The target is the ribosomal silencing factor RsfS from Chloroflexota.

Target sequence: MLEHINNTTNNSASDAARLTLDVASEKNATDIILMDMRSVCSFTDYFVVATAESRRQMQALVDDIDDTLRKLGTKPNHIEGTTEGGWILLDYVDFIVHVFSPEERDNYQIERYWRNAPVIFKIQ

Starting antibody Fv, with its heavy chain (HC) and light chain (LC) each numbered sequentially: VH: EVQLQQFGAELVKPGASVKISCKASGYTFTDDLMDWVKQSHGKSLEWIGDIYPGNGETVYNQKFKGKATLTVDKSSSTAYMELRSLTSEDTAIYYCARLDQDFEFHWGQGTSVTVSS VL: DIVMTQSPSSLSVSAGEKVTMSCKSSQSLYLIVLDSFGLAWYQQKPGQPPKLLISGASTRASGVPDRFTGSGSGTDFTLTISSVQAEDLAVYYCQNVVRLPLTFGAGTKLELK

The predicted pose of the binder on its target:
């Protein structure tokens, strides 16, 4: 049995971010993207962005991501936002997860502001 | 320095169309959004929409869908806005503005469009 | 659409006085990922385009004199001019720069007595 030697210590941020996409897809989130932020900002390496259709789905997705990554030895530095506000952010330092309601996704269009970041994966 | 060059004034007839230009220099044209803003006399500023020159994608204020069309020519670093079916309510100054990745607008000098009935 | 409400609509003051003007948004302009606010202040003089004074609610743009100060958070924002000079006569606008459609306040006109 090989322990999680904290996959986030060797560019494993990409691996944790990709796992987060899988969790979002399994939870039926939509418009899921992984963005490579390394060439466009200094505060993180990746964005994972997903849309959850309801407040209940949003909370469930956030809980699943937190639980899944915690089992791999990764926990967030900060979680901010609310389901009522339609935007929850999980800050893992080396990557950031954005969970949006459909309305807030359209209102901010966060990938438009970070348009120079390469999109590594896109689901739906 | 960053410059957005717009040309002076357009006098047009009701029902016609006009296409106004905004030539960019001093930054990489395809890196930032190009926004358009209307200012009528005695009124506040109204955001028309923007275009990402990198891929041509546009976002419009719903109020201006069908009225304004935004395009770019990457080879000349020039953004365009076409206004169609002009009426006296379209008489205004029209600004282009670069929206950078720090959320700061950098404004052109504006083009005055006068629709003469 | 986010409504940007500025008050007062006009101010008449003497040179050297401190002025304060308000901008309120109908929804929060907090941009979580940057821990900042998508609120800008502009100065516009007759016949000129708007000139950026303040970005991020409180960050002074390059070349803007120290007498201009932006403050506030959430939905309530303030522009302060610590000692008004003749060249400060203008209309001042606030703007939502983050939530589509982008929206502007109606402006506060600053006049000298």
């Amino acid at each position: 049995m090989l322990e999680h030697i904290n996959n986030t210590t060797n560019n494993s941020a990409s691996d944790a971010a990709r796992l987060t996409l899988d969790v979002a897809s399994e939870k039926n989130a939509t418009d899921i993207i992984l963005m490579d932020m390394r060439s466009v900002c200094s505060f993180t390496d990746y964005f994972v962005v997903a849309t959850a259709e309801s407040r209940r789905q949003m909370q469930a997705l956030v809980d699943d991501i937190d639980d899944t990554l915690r089992k791999l030895g990764t926990k967030p530095n900060h979680i901010e936002g609310t389901t009522e506000g339609g935007w929850i952010l999980l800050d893992y330092v080396d990557f950031i997860v954005h969970v949006f309601s459909p309305e807030e996704r359209d209102n901010y269009q966060i990938e438009r502001y970070w348009r120079n970041a390469p999109v590594i994966f896109k689901i739906q | 320095e960053v410059q957005l060059q717009q040309f002076g004034a357009e006098l047009v007839k009701p029902g016609a169309s006009v296409k106004i230009s905004c030539k960019a220099s001093g930054y990489t044209f395809t890196d930032d959004l190009m926004d358009w803003v209307k200012q009528s006399h005695g009124k506040s500023l109204e955001w028309i929409g923007d275009i990402y020159p990198g891929n041509g994608e546009t976002v419009y204020n719903q109020k201006f869908k069908g009225k304004a069309t935004l395009t770019v020519d990457k080879s000349s670093s020039t953004a365009y806005m076409e206004l169609r079916s002009l009426t006296s309510e379209d008489t205004a100054i029209y600004y282009c503005a670069r929206l950078d990745q720090d959320f700061e607008f950098h404004w052109g000098q504006g083009t005055s469009v006068t629709v003469s009935s | 659409d986010i409504v940007m409400t500025q008050s007062p609509s006009s101010l008449s003051v003497s040179a050297g006085e401190k002025v304060t003007m308000s901008c309120k948004s109908s929804q929060s302009l907090y941009l979580i990922v940057l821990d900042s606010f998508g609120l800008a202040w502009y100065q516009q003089k007759p016949g000129q385009p708007p000139k950026l004074l303040i970005s991020g609610a409180s960050t002074r743009a390059s070349g803007v004199p120290d007498r201009f100060t932006g403050s506030g958070s959430g939905t309530d924002f303030t522009l302060t001019i610590s000692s008004v000079q003749a060249e400060d006569l203008a209309v001042y606008y606030c703007q939502n720069v983050v939530r589509l459609p982008l929206t502007f306040g109606a402006g506060t006109k600053l006049e000298l007595k």

Every structure and binding outcome here is a computational prediction, and none comes from an assay.

The first trial swaps HC valine 59 to histidine, in CDR-H2, and the variant scores below the parent sequence. The valine packs against target Arg112, whereas the histidine rests on target Gln109 and hydrogen-bonds to it. Meanwhile, LC Arg99 loses both its hydrogen bond and its packing with target Tyr108. The new polar contact apparently fails to repay these losses, and the valine stays.

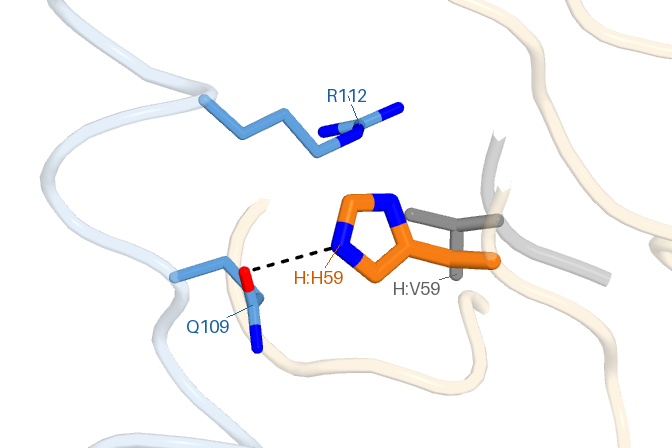
HC valine 59 to histidine beside target Gln109 and Arg112, with the old side chain gray, the new one orange and the target's residues blue. Only one of the repeated predictions is pictured each time, with dashes for its possible hydrogen bonds; the text counts only contacts that most of the models share.

Next, LC leucine 102 to tryptophan, in CDR-L3, scores about level with the parent sequence. The leucine only grazes target Tyr113, while the larger indole packs against it. HC Leu33 and Leu99 also gain contact with Tyr113, but both lose their hold on target Arg115. The gains and losses seem to cancel, and the swap is not kept.

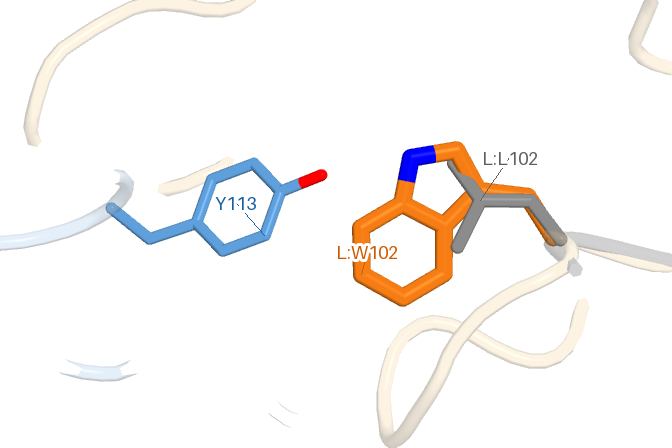
LC leucine 102 to tryptophan near target Tyr113, with the old binder laid onto the new pose.

Swapping HC phenylalanine 103 to tyrosine, in CDR-H3, gives a design that scores far below the parent sequence. The phenylalanine packs against target Tyr113, but the variant cannot be placed on the target with confidence, so its contacts are unknown. One possibility is that the site has neither room nor a partner for the added hydroxyl. Phenylalanine remains.

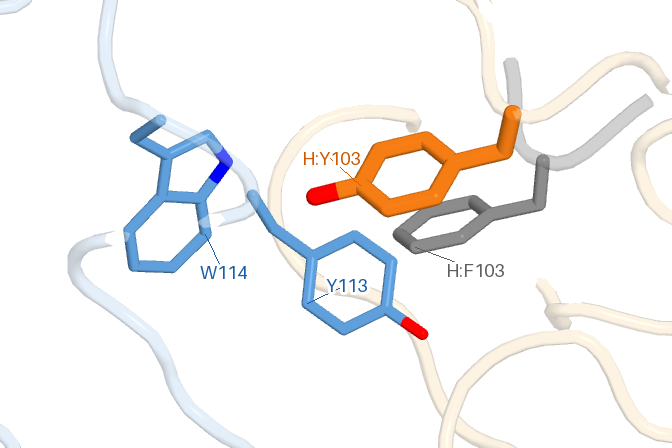
HC phenylalanine 103 to tyrosine, shown with target Tyr113 and Trp114.

In CDR-L1, the next trial changes LC leucine 31 to phenylalanine, and it scores far above the parent sequence. The leucine touches target Trp87 and Tyr108. The phenylalanine keeps both and reaches target Ile110 and Tyr113 as well, while LC Val33 gains contact with Trp87. A broad, flat ring probably fills this largely aromatic patch better than a branched aliphatic side chain can. This variant becomes the parent sequence.

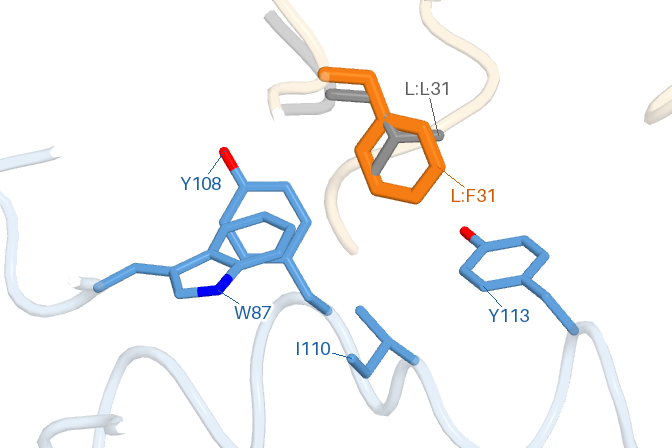
LC leucine 31 to phenylalanine among target Trp87, Tyr108, Ile110 and Tyr113.

Two CDR-H1 swaps then come together, HC aspartate 31 to asparagine and HC leucine 33 to tyrosine. The pair scores far below the parent sequence. Beforehand, HC Asp31 makes backbone hydrogen bonds with target Arg115 and Asn116, and HC Leu33 packs against target Arg112 and Arg115. Afterwards, no reliable binding arrangement emerges. Removing a negative charge near the arginines could hurt, as could crowding them with a ring, but this trial cannot separate the two. Both swaps are dropped.

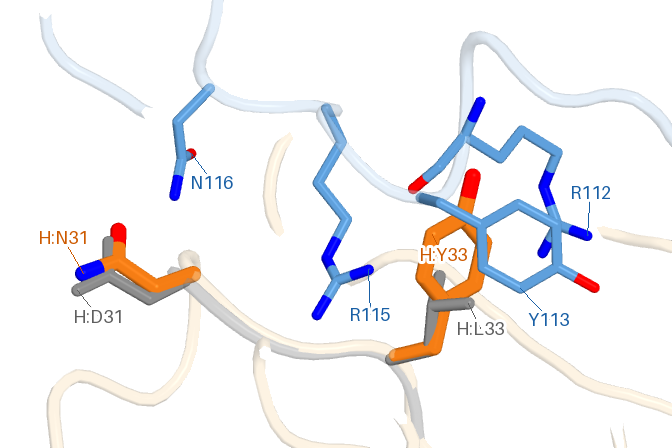
HC leucine 33 to tyrosine and aspartate 31 to asparagine near target Arg112, Tyr113, Arg115 and Asn116, with the variant laid onto the earlier design's pose.

With LC valine 98 to proline, in CDR-L3, the design scores below the parent sequence. The valine only brushes target Asn107, Tyr108 and Tyr113, whereas the proline packs on Tyr113 and makes a backbone hydrogen bond with it. Across the interface, however, HC Asp31 and Tyr52 lose their hydrogen bonds to target Asn116, and HC Leu33 leaves Arg115. Proline restricts the backbone and may shift how the whole Fv sits, so the local gain comes at a price. The valine is retained.

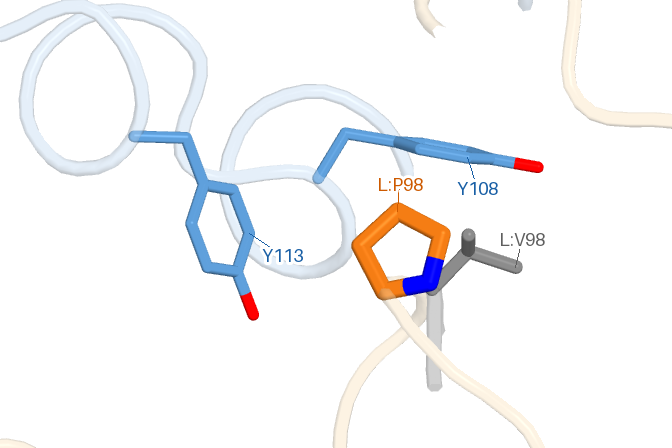
LC valine 98 to proline next to target Tyr108 and Tyr113.

One position along, LC arginine 99 to lysine scores above the parent sequence. Both residues form a salt bridge with target Glu104 and pack against Tyr108, and the lysine actually gives up a contact with Asn107 in this model. The contacts therefore do not explain the improvement. Lysine is carried forward.

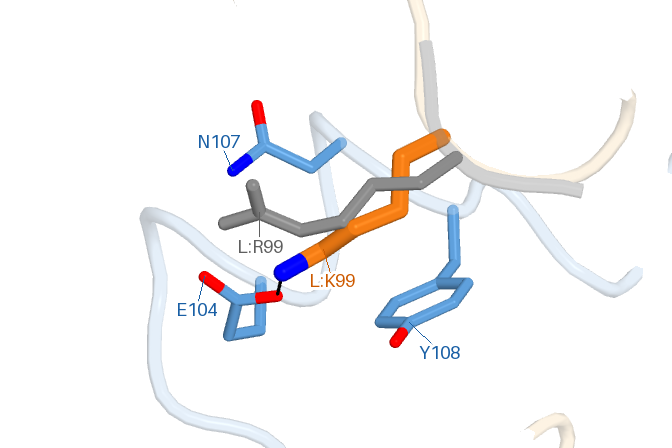
LC arginine 99 to lysine with target Glu104, Asn107 and Tyr108.

Back in CDR-L1, LC isoleucine 32 becomes methionine, and the result scores above the parent sequence. The isoleucine packs on target Trp87 and Leu89. Methionine holds both and extends to target Glu80, Gly81 and Ile88. Its longer, unbranched side chain can plausibly lie along the strands and cover surface that isoleucine cannot reach. The swap joins the parent sequence.

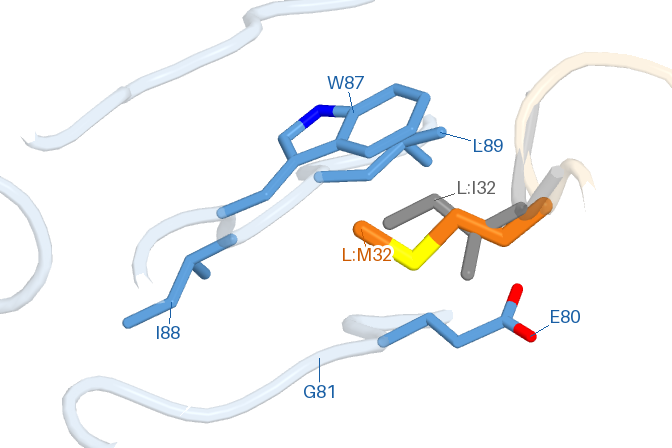
LC isoleucine 32 to methionine against target Glu80, Gly81, Trp87, Ile88 and Leu89.

A trial combining HC phenylalanine 103 to methionine with LC valine 33 to methionine scores below the parent sequence. HC Met103 still packs on target Tyr113, though without a ring. LC Met33 gains target Ile110 and Tyr113 but loses Phe43 and Leu89, and its neighbor LC Leu34 loses target Trp114. The compact valine may fit its hydrophobic site better, or the heavy chain may miss its aromatic ring. Neither swap is isolated, and neither is kept.

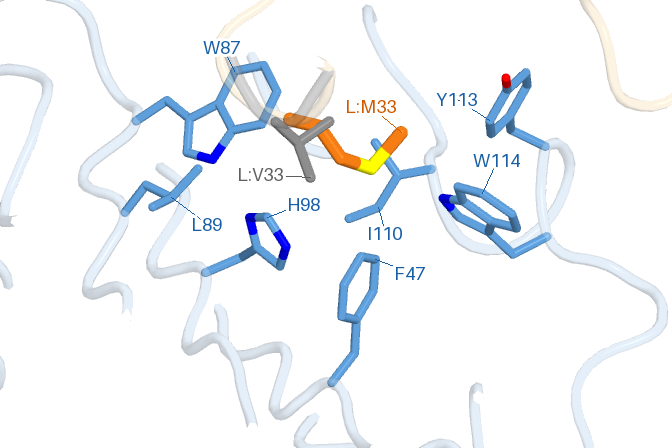
LC valine 33 to methionine amid target Phe47, Trp87, Leu89, His98, Ile110, Tyr113 and Trp114.

HC tyrosine 52 to asparagine, in CDR-H2, scores about the same as the parent sequence. The tyrosine packs on target Arg115 and hydrogen-bonds to Asn116, while the shorter asparagine scarcely reaches Arg115. Losing both interactions costs little, which suggests that they contribute little to predicted binding. The parent sequence is unchanged.

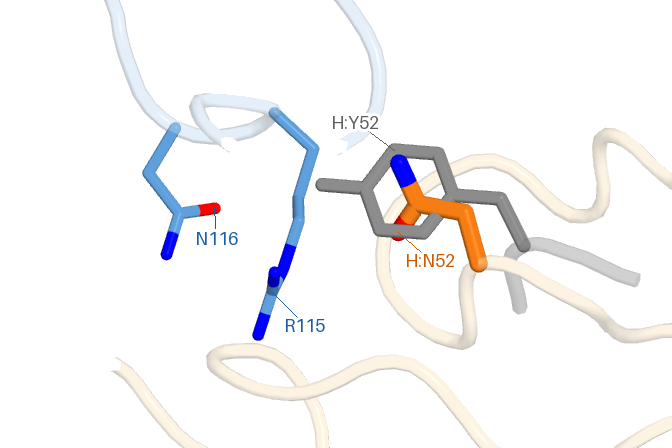
HC tyrosine 52 to asparagine near target Arg115 and Asn116.

At the same position, HC tyrosine 52 to phenylalanine scores on a par with the parent sequence. The ring still lies against target Arg115, but the hydrogen bond to Asn116 disappears with the hydroxyl. Together with the asparagine result, this implies that neither ring nor hydroxyl is essential. Tyrosine stays in place.

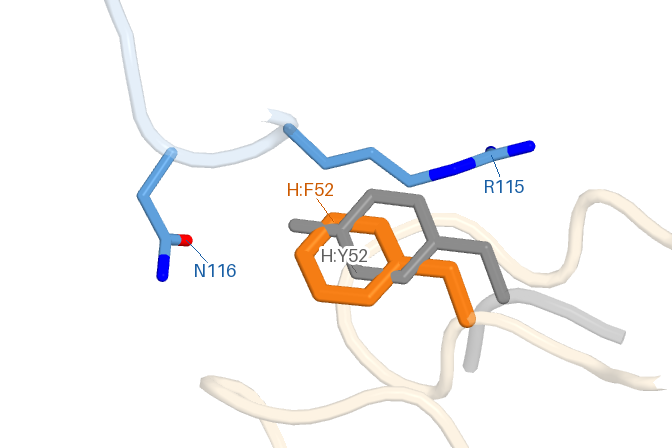
HC tyrosine 52 to phenylalanine beside target Arg115 and Asn116.

Pairing HC tyrosine 52 to asparagine with LC lysine 99 to tyrosine yields a design that scores level with the parent sequence. HC Asn52 again makes only glancing contact with target Arg115. LC Tyr99 replaces the salt bridge to target Glu104 with hydrogen bonds to Glu104 and Asn107, and packs on both of them and on Tyr108. Since the asparagine alone is neutral, polar bonds and packing can apparently stand in for the positive charge. The pair is not adopted.

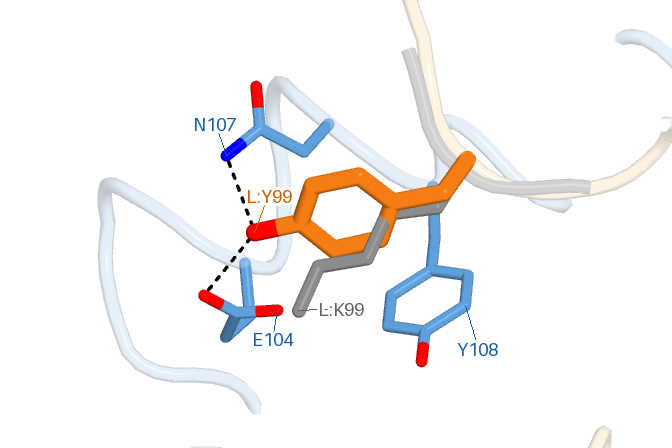
LC lysine 99 to tyrosine with target Glu104, Asn107 and Tyr108.

When HC leucine 99 changes to isoleucine, in CDR-H3, the variant scores neither above nor below the parent sequence to any real degree. Both residues make a backbone hydrogen bond with target Arg115. A main-chain interaction can survive a change in side-chain branching, which likely accounts for the tie. Leucine is kept.

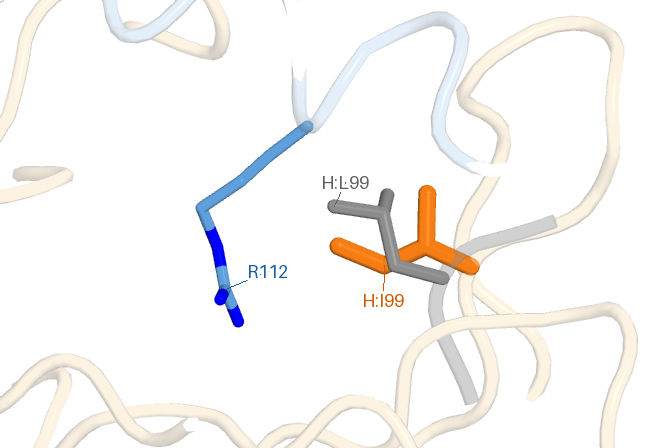
HC leucine 99 to isoleucine, shown with target Arg112.

Another trial joins LC glycine 38 to methionine, in CDR-L1, with LC leucine 100 to tyrosine, in CDR-L3. Together they score above the parent sequence. Position 38 has no stable contact with the target before or after. LC Tyr100 preserves the leucine's backbone-to-backbone hydrogen bond with target Asn107 and its packing on Asn107 and Gln109, but lets go of Arg112. Elsewhere, HC Val59 picks up Arg112, HC Gln101 hydrogen-bonds to target Asn116, and LC Phe31 reaches target Trp114. The benefit may thus be an indirect reseating of the loops, which cannot be credited to either swap alone. Both enter the parent sequence.

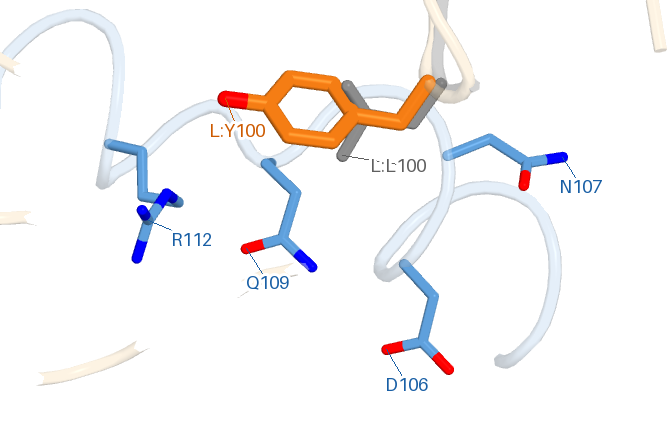
LC leucine 100 to tyrosine near target Asp106, Asn107, Gln109 and Arg112.

HC aspartate 31 to serine, in CDR-H1, scores much like the parent sequence. Serine maintains the backbone hydrogen bonds with target Arg115 and Asn116, although HC Gln101 loses its bond to Asn116. The negative charge here seems dispensable. That casts suspicion on HC Tyr33 in the earlier CDR-H1 pair, without clearing the asparagine. The aspartate remains.

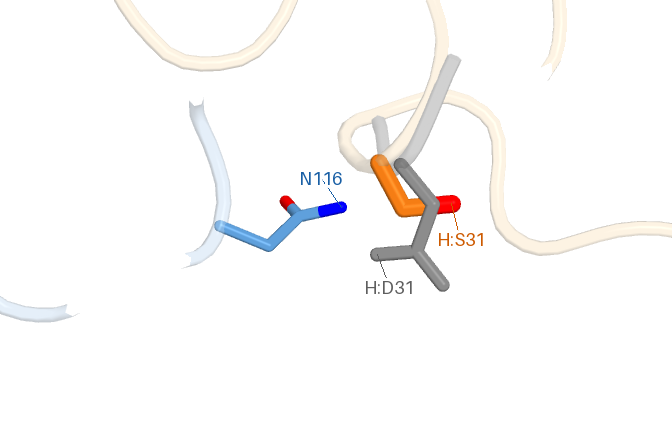
HC aspartate 31 to serine beside target Asn116.

The best design overall scores far above the starting Fv and has a confidently predicted interface. It carries five swaps, all in the LC: leucine 31 to phenylalanine, isoleucine 32 to methionine, glycine 38 to methionine, arginine 99 to lysine and leucine 100 to tyrosine.

Final sequence: VH: EVQLQQFGAELVKPGASVKISCKASGYTFTDDLMDWVKQSHGKSLEWIGDIYPGNGETVYNQKFKGKATLTVDKSSSTAYMELRSLTSEDTAIYYCARLDQDFEFHWGQGTSVTVSS VL: DIVMTQSPSSLSVSAGEKVTMSCKSSQSLYFMVLDSFMLAWYQQKPGQPPKLLISGASTRASGVPDRFTGSGSGTDFTLTISSVQAEDLAVYYCQNVVKYPLTFGAGTKLELK

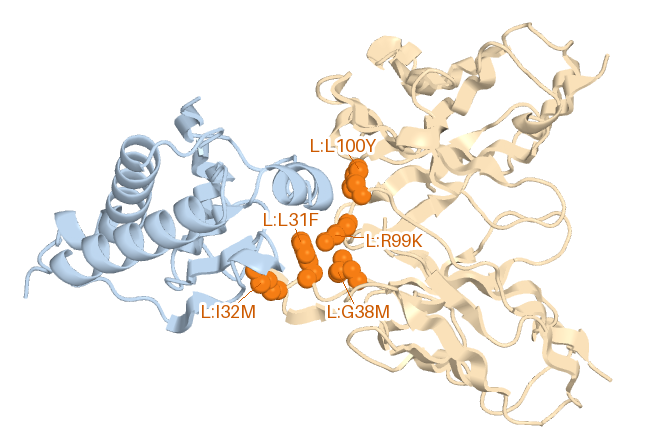
The whole final complex, with the target pale blue, the binder pale orange and the side chains that differ from the start as orange spheres.

The predictions favor a hydrophobic CDR-L1 covering the target's Phe43, Phe47, Trp87, Leu89, Tyr108, Tyr113 and Trp114. That means an aromatic ring at LC 31 and a long, flexible methionine at LC 32, with Val33 and Leu34 alongside. In CDR-L3, they favor lysine over arginine at LC 99, facing target Glu104, with tyrosine apparently tolerated. LC Tyr100 holds target Asn107 through its backbone, and is supported only in combination with LC Met38.

On the heavy chain, the favored models retain salt bridges from Asp32 to target Arg115 and from Asp50 to target Arg112, though neither aspartate is varied. They also keep HC Phe103 against target Tyr113. HC 52 is permissive, HC 31 accepts serine and HC 99 accepts isoleucine. The predictions disfavor tyrosine at HC 103, histidine at HC 59 and proline at LC 98, as well as the pairs HC Asn31 with HC Tyr33 and HC Met103 with LC Met33. Added contact tends to help predicted binding when it extends the hydrophobic patch while leaving the rest of the interface in place.